Biochemist: The target is a DUF732 domain-containing protein from Mycobacteriaceae: MITHLNRLLATCGLASIGLIAAAPAQADQYDFVADLDSNGVLYSSILDVIDQGKMACRLMRSGAGVPAALNFVSRGGYSDFETGIIVADASIYMCPDTQPVVRAFLHPAGNGNTST

The starting design is a 93-residue minibinder: NLLEKIREAVEKIGERLAKKFPGLSAKTKEYIFNIASLMGYVMAKSLKENEEEDEDEEEEVEELLEEFEMSLVRLYKRFEKREKKEKEEEEKQ

The two are predicted to dock like this:
Amino acid sequence: MITHLNRLLATCGLASIGLIAAAPAQADQYDFVADLDSNGVLYSSILDVIDQGKMACRLMRSGAGVPAALNFVSRGGYSDFETGIIVADASIYMCPDTQPVVRAFLHPAGNGNTST
Amino acid sequence: NLLEKIREAVEKIGERLAKKFPGLSAKTKEYIFNIASLMGYVMAKSLKENEEEDEDEEEEVEELLEEFEMSLVRLYKRFEKREKKEKEEEEKQ
């Protein structure tokens, strides 16, 4: 009848993930670029746009503020929409400690916050 | 003054669109609103630098706000897709 069956069929497994702790401290920049791509931002180089996001973070942290970050990024040849998206995504994905700076810029409180 | 008017218009557009996408989380809506406000600031600053004393800017601003709204709708749709994917992954666990 069936003579015999001596083969172990292969497995499947595997798919496990590679975890990705990926670029460990840099996973946030992947989310940053992925969101730029989803919004149709046209950058010439992934490394350049990541560096531009990092500089925007440094400017916002240094007290130069959101206008300085926007001016810097806009010099990279981006449209007005692209510039705003790059700065917003940098603040969210790469330097979330700057979110209060961004929020204060967008919604200046009438008083209280600036005196000291 | 034009900058403030553009900021207000951008905020109103963002609030109106947030109501059209009620299934998104409050955190996601706040994030998109902040992006929209930054985009509006850059638009207003660009116009101000190019035409400091032009009364016809209101018509150009209106066209720009229409393009802004379309871009913002696209952004909301991308987040809807992203949140749907997250829910599907939770169900598989």

Where do they meet?

Structural biologist: The binder's second helix lies along a largely helical, hydrophobic target surface that includes Leu70, Phe81, Ala88, Ile92 and Phe105. Its third helix reaches a polar edge at target Asp35, Ser38 and Asn39. Every structure and binding outcome here is computed rather than measured.

Biochemist: If we introduce V42H and M43Y, should we expect the binder to improve?

Structural biologist: No, expect a decline. On helix 2, Val42 rests against target Leu70 and Asp80, while Met43 grazes Asp80. Two aromatic replacements may crowd this spot, though the variant cannot be placed reliably.

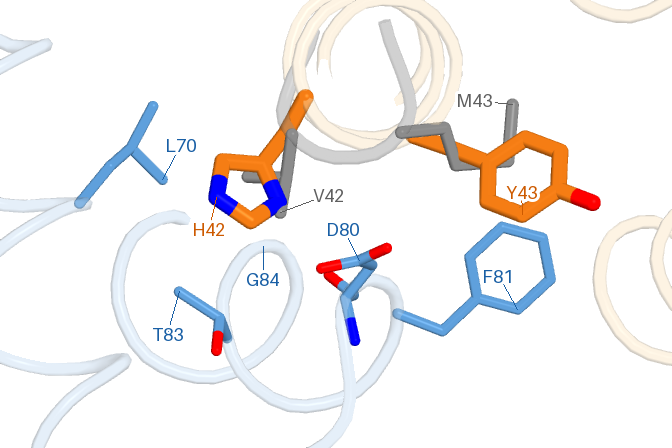
V42H and M43Y, with old side chains gray and new ones orange, near target Leu70, Asp80 and Phe81 in blue. These views use one predicted model apiece and draw its polar contacts as dashes; the text follows the consensus of the predictions, so the two can differ.

Biochemist: Which binds more tightly, a V42A, E67F, R82A variant or the starting design?

Structural biologist: The starting design is predicted to. Val42 shrinks, Glu67 has no steady contact to lose, and Arg82 on helix 3 gives up the group that pairs with target Asp35 and hydrogen-bonds to Tyr93. That loss may matter, but the new pose is uncertain.

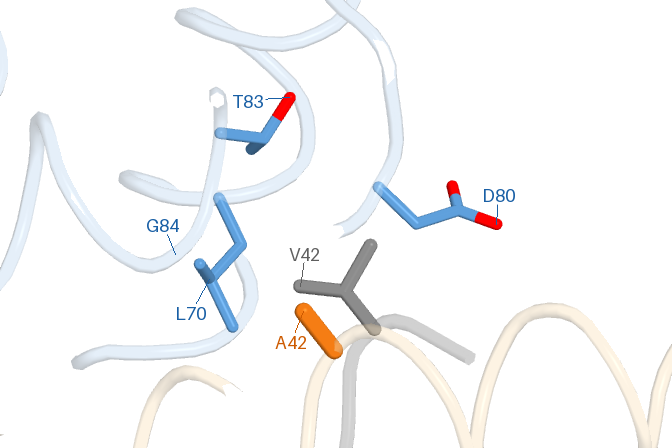
V42A beside target Leu70, Asp80 and Thr83.

Biochemist: Would F33Y, N34Y and M39Q make a stronger or weaker binder?

Structural biologist: Weaker, by prediction, with no dependable pose. Binder Phe33, Asn34 and Met39 touch target His107, Leu106 and Phe81, respectively. Polar glutamine may suit the Phe81 ring less well than methionine does.

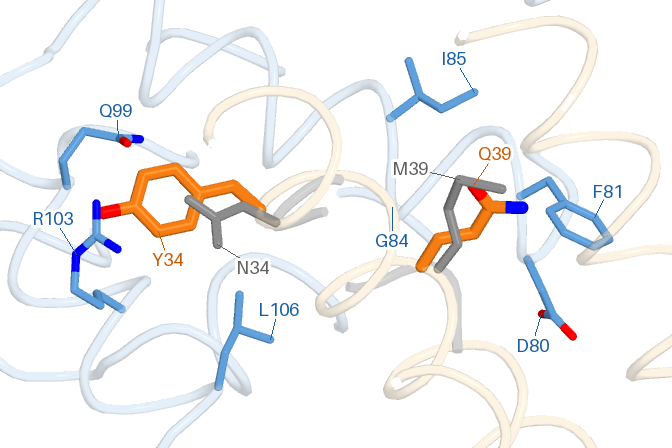
N34Y and M39Q laid onto the earlier pose, near target Phe81 and Leu106.

Biochemist: Is binding lower or higher after S37G and L64Q?

Structural biologist: Predicted binding is higher, making this the current lead. Ser37 sits against target Leu106, which glycine only brushes. On helix 3, Gln64 just reaches target Asp80, where leucine has no steady partner. Binder Met39 also gains contact with Asp80, so the helix may settle more favorably.

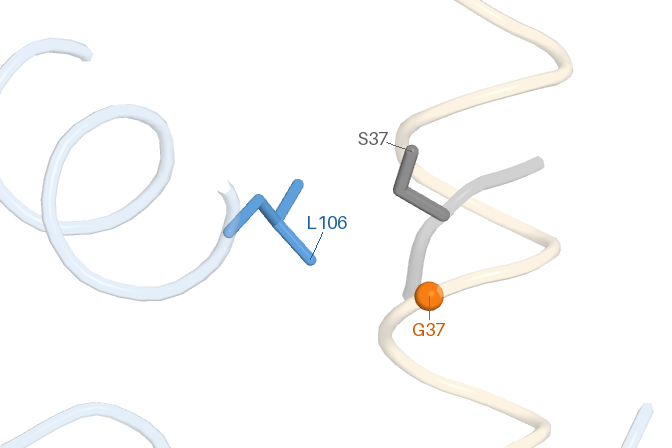
S37G beside target Leu106.

Biochemist: Is it true that E30Q, L75M and R78Q would leave binding unaffected?

Structural biologist: No, it is predicted to drop sharply. In the lead, Glu30 forms a salt bridge with target Arg103, Leu75 meets target Phe81, and Arg78 hydrogen-bonds to the target's Asn39 backbone. Two charges disappear, but without a trustworthy pose the cause stays open.

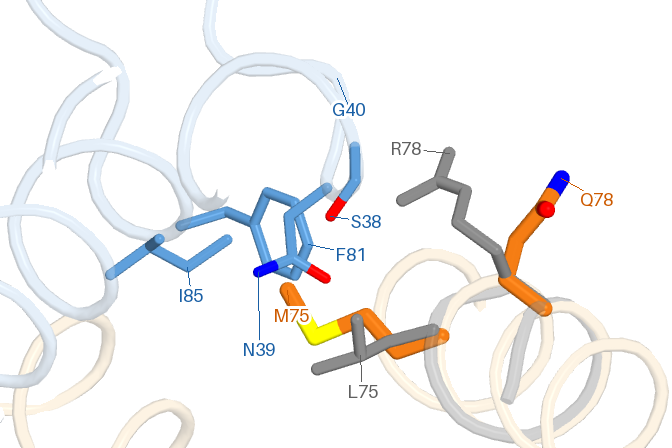
R78Q and L75M laid onto the earlier pose, near target Asn39 and Phe81.

Biochemist: Should we expect an improvement from R7W, Y31K and M39K?

Structural biologist: No, expect a decline. Arg7 on helix 1 skims target Phe105. Binder Tyr31 hydrogen-bonds to target Asp35, Asn39 and Asp89 and covers Ile92, while binder Met39 meets Asp80 and Phe81. Lysines might put charge against hydrophobic surface, though their placement is unresolved.

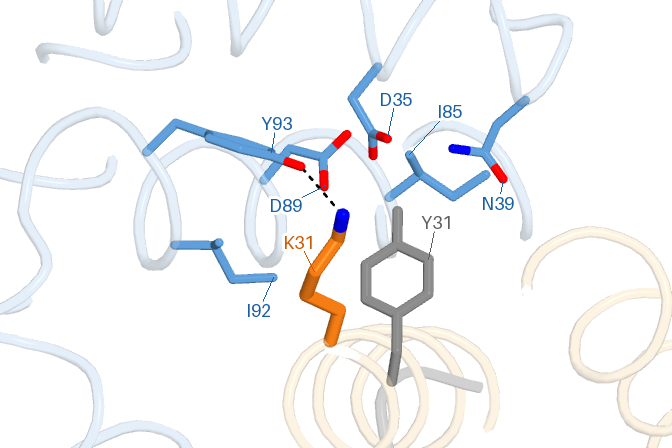
Y31K among target Asp35, Asn39, Asp89 and Ile92.

Biochemist: Compare a Y31W, L38M, R78L variant with the current lead: which binds more tightly?

Structural biologist: The lead, by a wide predicted margin. Its Leu38 nestles among target Leu70, Gly84, Val87, Ala88 and Phe105. Methionine may fit there less well, and the other mutations remove hydrogen-bonding groups of Tyr31 and Arg78. No convincing pose emerges.

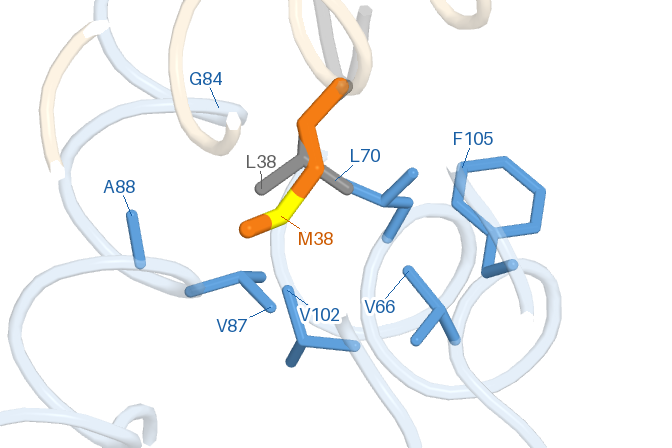
L38M among target Leu70, Val87, Ala88 and Phe105.

Biochemist: With I35Q and L38D, would you call the binder stronger or weaker?

Structural biologist: Much weaker in the prediction, and not reliably placed. Binder Ile35 lies against target Ile85, and Leu38 fills the hydrophobic center. Burying polar groups there, especially a charged aspartate, is probably costly.

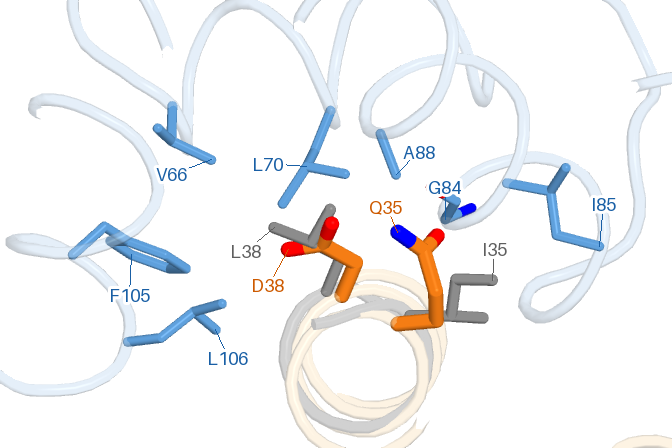
L38D and I35Q laid onto the earlier pose, near target Ile85, Ala88 and Phe105.

Biochemist: Is binding lower or higher with L38I and V42Y?

Structural biologist: Far lower, as modelled. Binder Leu38 and Val42 share target Leu70, with Val42 also against Asp80 and Thr83. Altered branching beside a large ring may spoil the fit, although no clear pose confirms that.

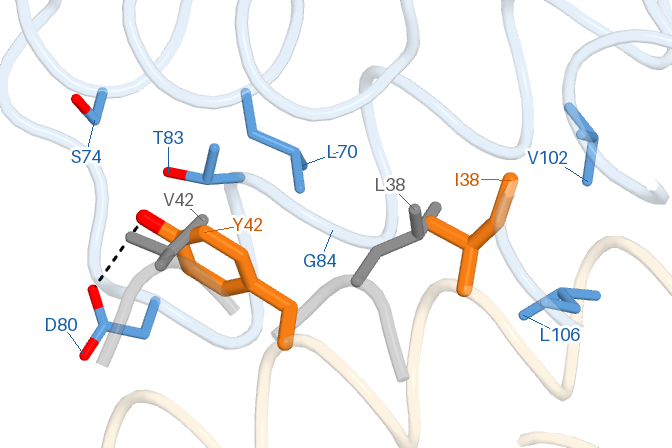
L38I and V42Y near target Leu70, Asp80 and Thr83.

Biochemist: Would R7D and E30R leave binding unaffected?

Structural biologist: No, expect a steep drop. Both reverse a charge. Binder Arg7 only grazes target Phe105, but Glu30 pairs with target Arg103, which an arginine could repel. The variant's pose is uncertain.

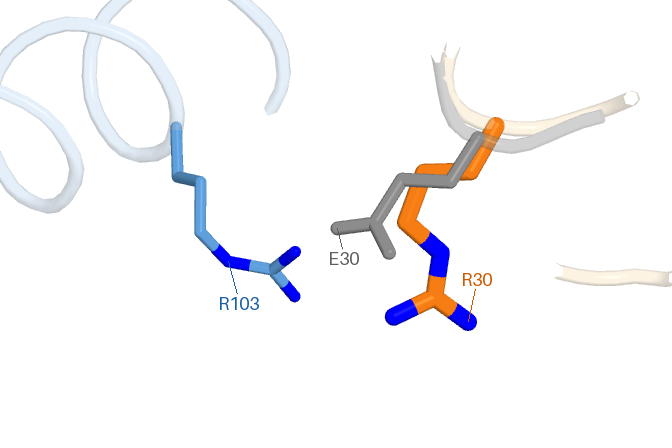
E30R laid onto the earlier pose, beside target Arg103.

Biochemist: If we introduce E30S, Y41Q and V42H, should the binder improve?

Structural biologist: No, expect no meaningful change, so the lead stays. The binder adopts a different pose, however. Ser30 trades the target Arg103 salt bridge for a hydrogen bond to Asp80. Position 41 leaves target Pro67, Leu70 and Phe105 to hydrogen-bond with Asp35 and Asp89, and position 42 moves to target Ala88, Ile92 and Val102. This says little about tolerance in the lead's pose.

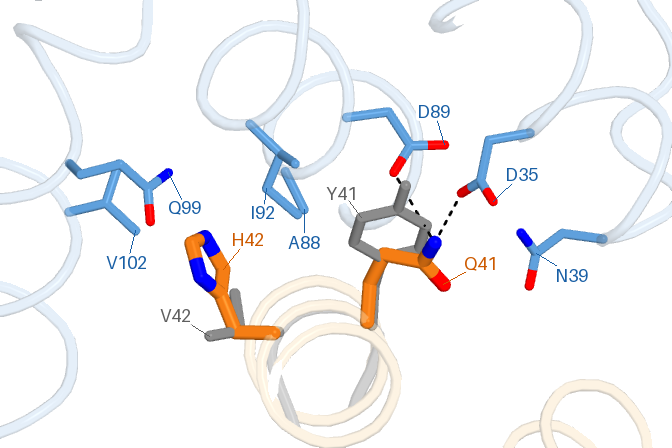
Y41Q and V42H with the old binder laid onto the new pose, near target Asp35, Asp89 and Ile92.

Biochemist: Which binds more tightly, an R7P, F79I, R82A variant or the current lead?

Structural biologist: The predictions strongly favor the lead. Its Arg7 and Phe79 lightly touch target Phe105 and Asn39, and its Arg82 now hydrogen-bonds to target Ser38. Alanine cannot keep that bond, and proline may disrupt helix 1, but there is no firm pose to judge from.

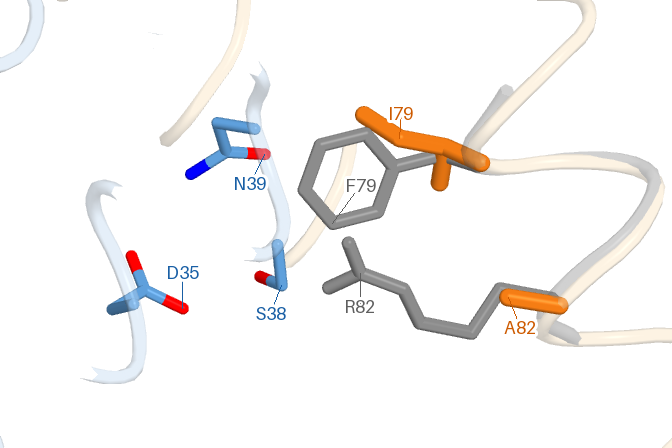
R82A and F79I laid onto the earlier pose, near target Asp35, Ser38 and Asn39.

Biochemist: Would F33E, N34L and S46G give a stronger or weaker binder?

Structural biologist: A much stronger one by prediction, and it becomes the current lead. Asn34 touches target Leu106, whereas Leu34 settles against Gln99 and Val102. Glu33 and Gly46 pick up only glancing contacts with target Leu106 and Asp80.

The pose shifts too: binder Ile35 gains target Ala88 and Ile92, binder Leu38 gains Val102, and binder Tyr31 loses its hydrogen bonds. Better hydrophobic packing plausibly outweighs that loss, though no single mutation can take the credit.

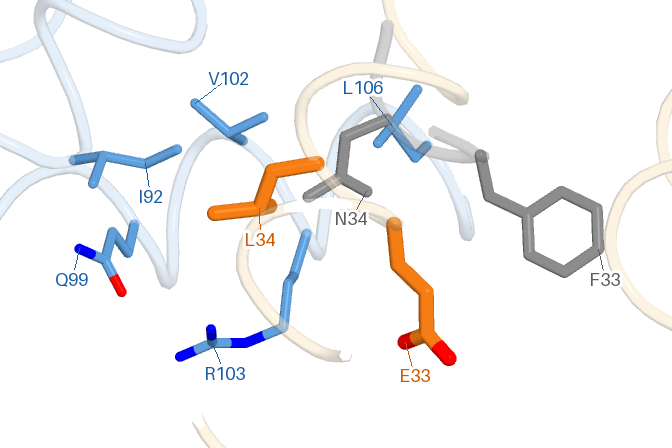
N34L and F33E near target Gln99, Val102 and Leu106.

Biochemist: Is binding lower or higher after N50R and R78N?

Structural biologist: Higher, as computed, so both carry forward. Arg50 brushes target Asp80, where Asn50 has no steady contact. Asn78 keeps arginine's hydrogen bonds to the target's Ser38 backbone and Asn39, with less packing on Asn39. A short amide seems sufficient, but the contacts don't clearly explain the gain.

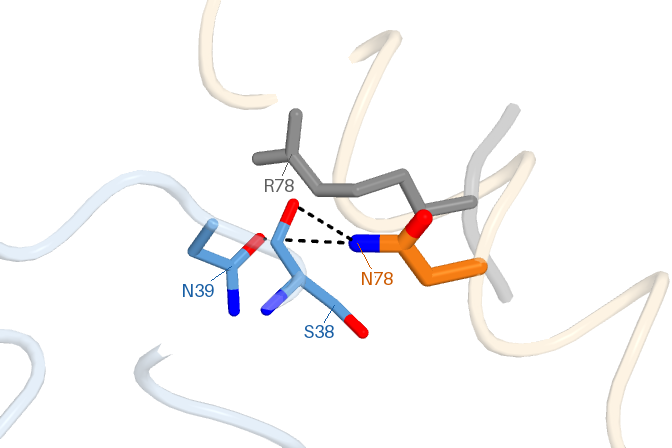
R78N beside target Ser38 and Asn39.

Biochemist: Is it true that Y31F, L34F and Y41F would leave binding unchanged?

Structural biologist: No, predicted binding falls. Like the tyrosines they replace, Phe31 meets target Ile92 and Phe41 meets target Leu70 and Phe105. Phe34 retains leucine's contacts with target Ile92, Gln99 and Val102, adds Ala88 and Ser91, and loses Arg103. The ring may be too bulky, or the lost hydroxyls may matter.

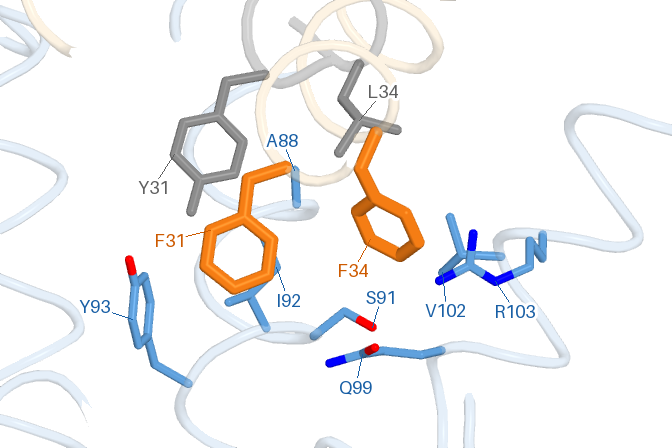
L34F and Y31F near target Ala88, Ile92 and Val102.

Biochemist: Should we expect L3F and L75V to improve the binder?

Structural biologist: Yes, improvement is expected, and this becomes the current lead. Position 3 on helix 1 has no steady target contact either way, and position 75 grazes target Asn39 before and after. Binder Ile35 loses target Ile85. These contacts leave the gain unexplained.

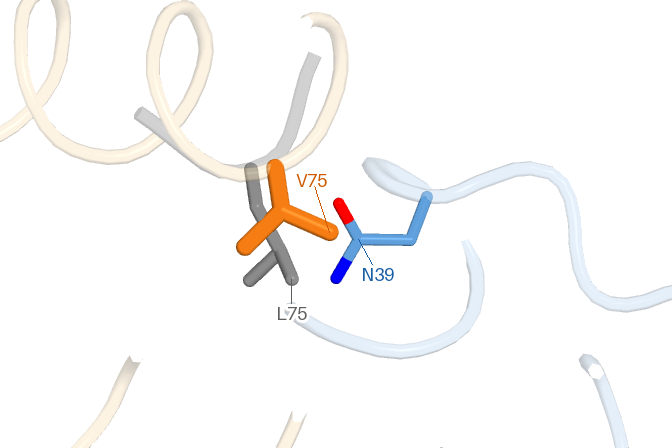
L75V beside target Asn39.

Biochemist: Compare a V42A, E49K variant with the current lead: which binds more tightly?

Structural biologist: Neither; the predictions look equivalent, and the lead stays. Ala42 keeps target Asp80 but loses valine's contacts with Leu70 and Thr83, suggesting those are dispensable here. Neither residue at position 49 steadily engages the target.

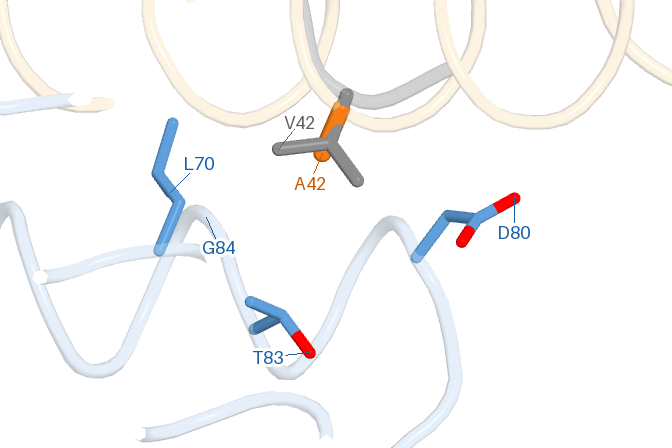
V42A near target Leu70, Asp80 and Thr83.

Biochemist: Would V42A with K45M be stronger or weaker?

Structural biologist: Neither; predicted binding is comparable, so these are not kept. Ala42 again retains only target Asp80. Met45 reaches target Leu70, whereas the lead's Lys45 has no steady partner, but this brings no evident benefit.

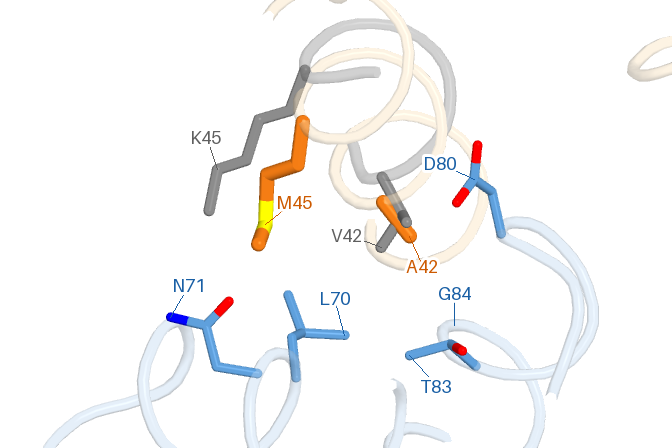
V42A and K45M near target Leu70, Asn71 and Asp80.

Biochemist: Which design comes out best overall?

Structural biologist: The one carrying L3F, F33E, N34L, S37G, S46G, N50R, L64Q, L75V and R78N, which has a confidently modelled interface and is predicted to bind far better than the start: NLFEKIREAVEKIGERLAKKFPGLSAKTKEYIELIAGLMGYVMAKGLKEREEEDEDEEEEVEEQLEEFEMSLVRVYKNFEKREKKEKEEEEKQ

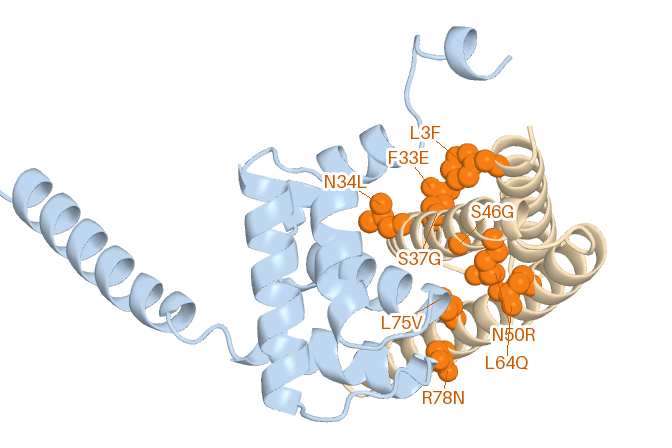
The final complex, with the target pale blue, the binder pale orange and side chains that differ from the start as orange spheres.

Biochemist: What does this target want from a binder?

Structural biologist: The predictions favor a hydrophobic face on helix 2 with an aliphatic center. Binder Leu38 sits among target Val87, Ala88, Val102 and Phe105, while binder Leu34, Ile35 and Tyr31 gather around target Ile92. The binder's aromatic Tyr41 covers target Leu70 and Phe105, and its Met39, Met43, Glu67 and Phe68 surround target Phe81. Position 42 accepts valine or alanine.

On helix 3, they favor polar partners: binder Arg74 and Asn78 hydrogen-bond along target Ser38 and Asn39, and binder Arg82 engages target Asp35 and Tyr93.

They disfavor polar or charged residues at binder positions 35, 38 and 39, even conservative replacements of Leu38, aromatic rings at 34 or, in this pose, at 42, and loss of Arg82. Each preference is an inference, because every variant combines mutations.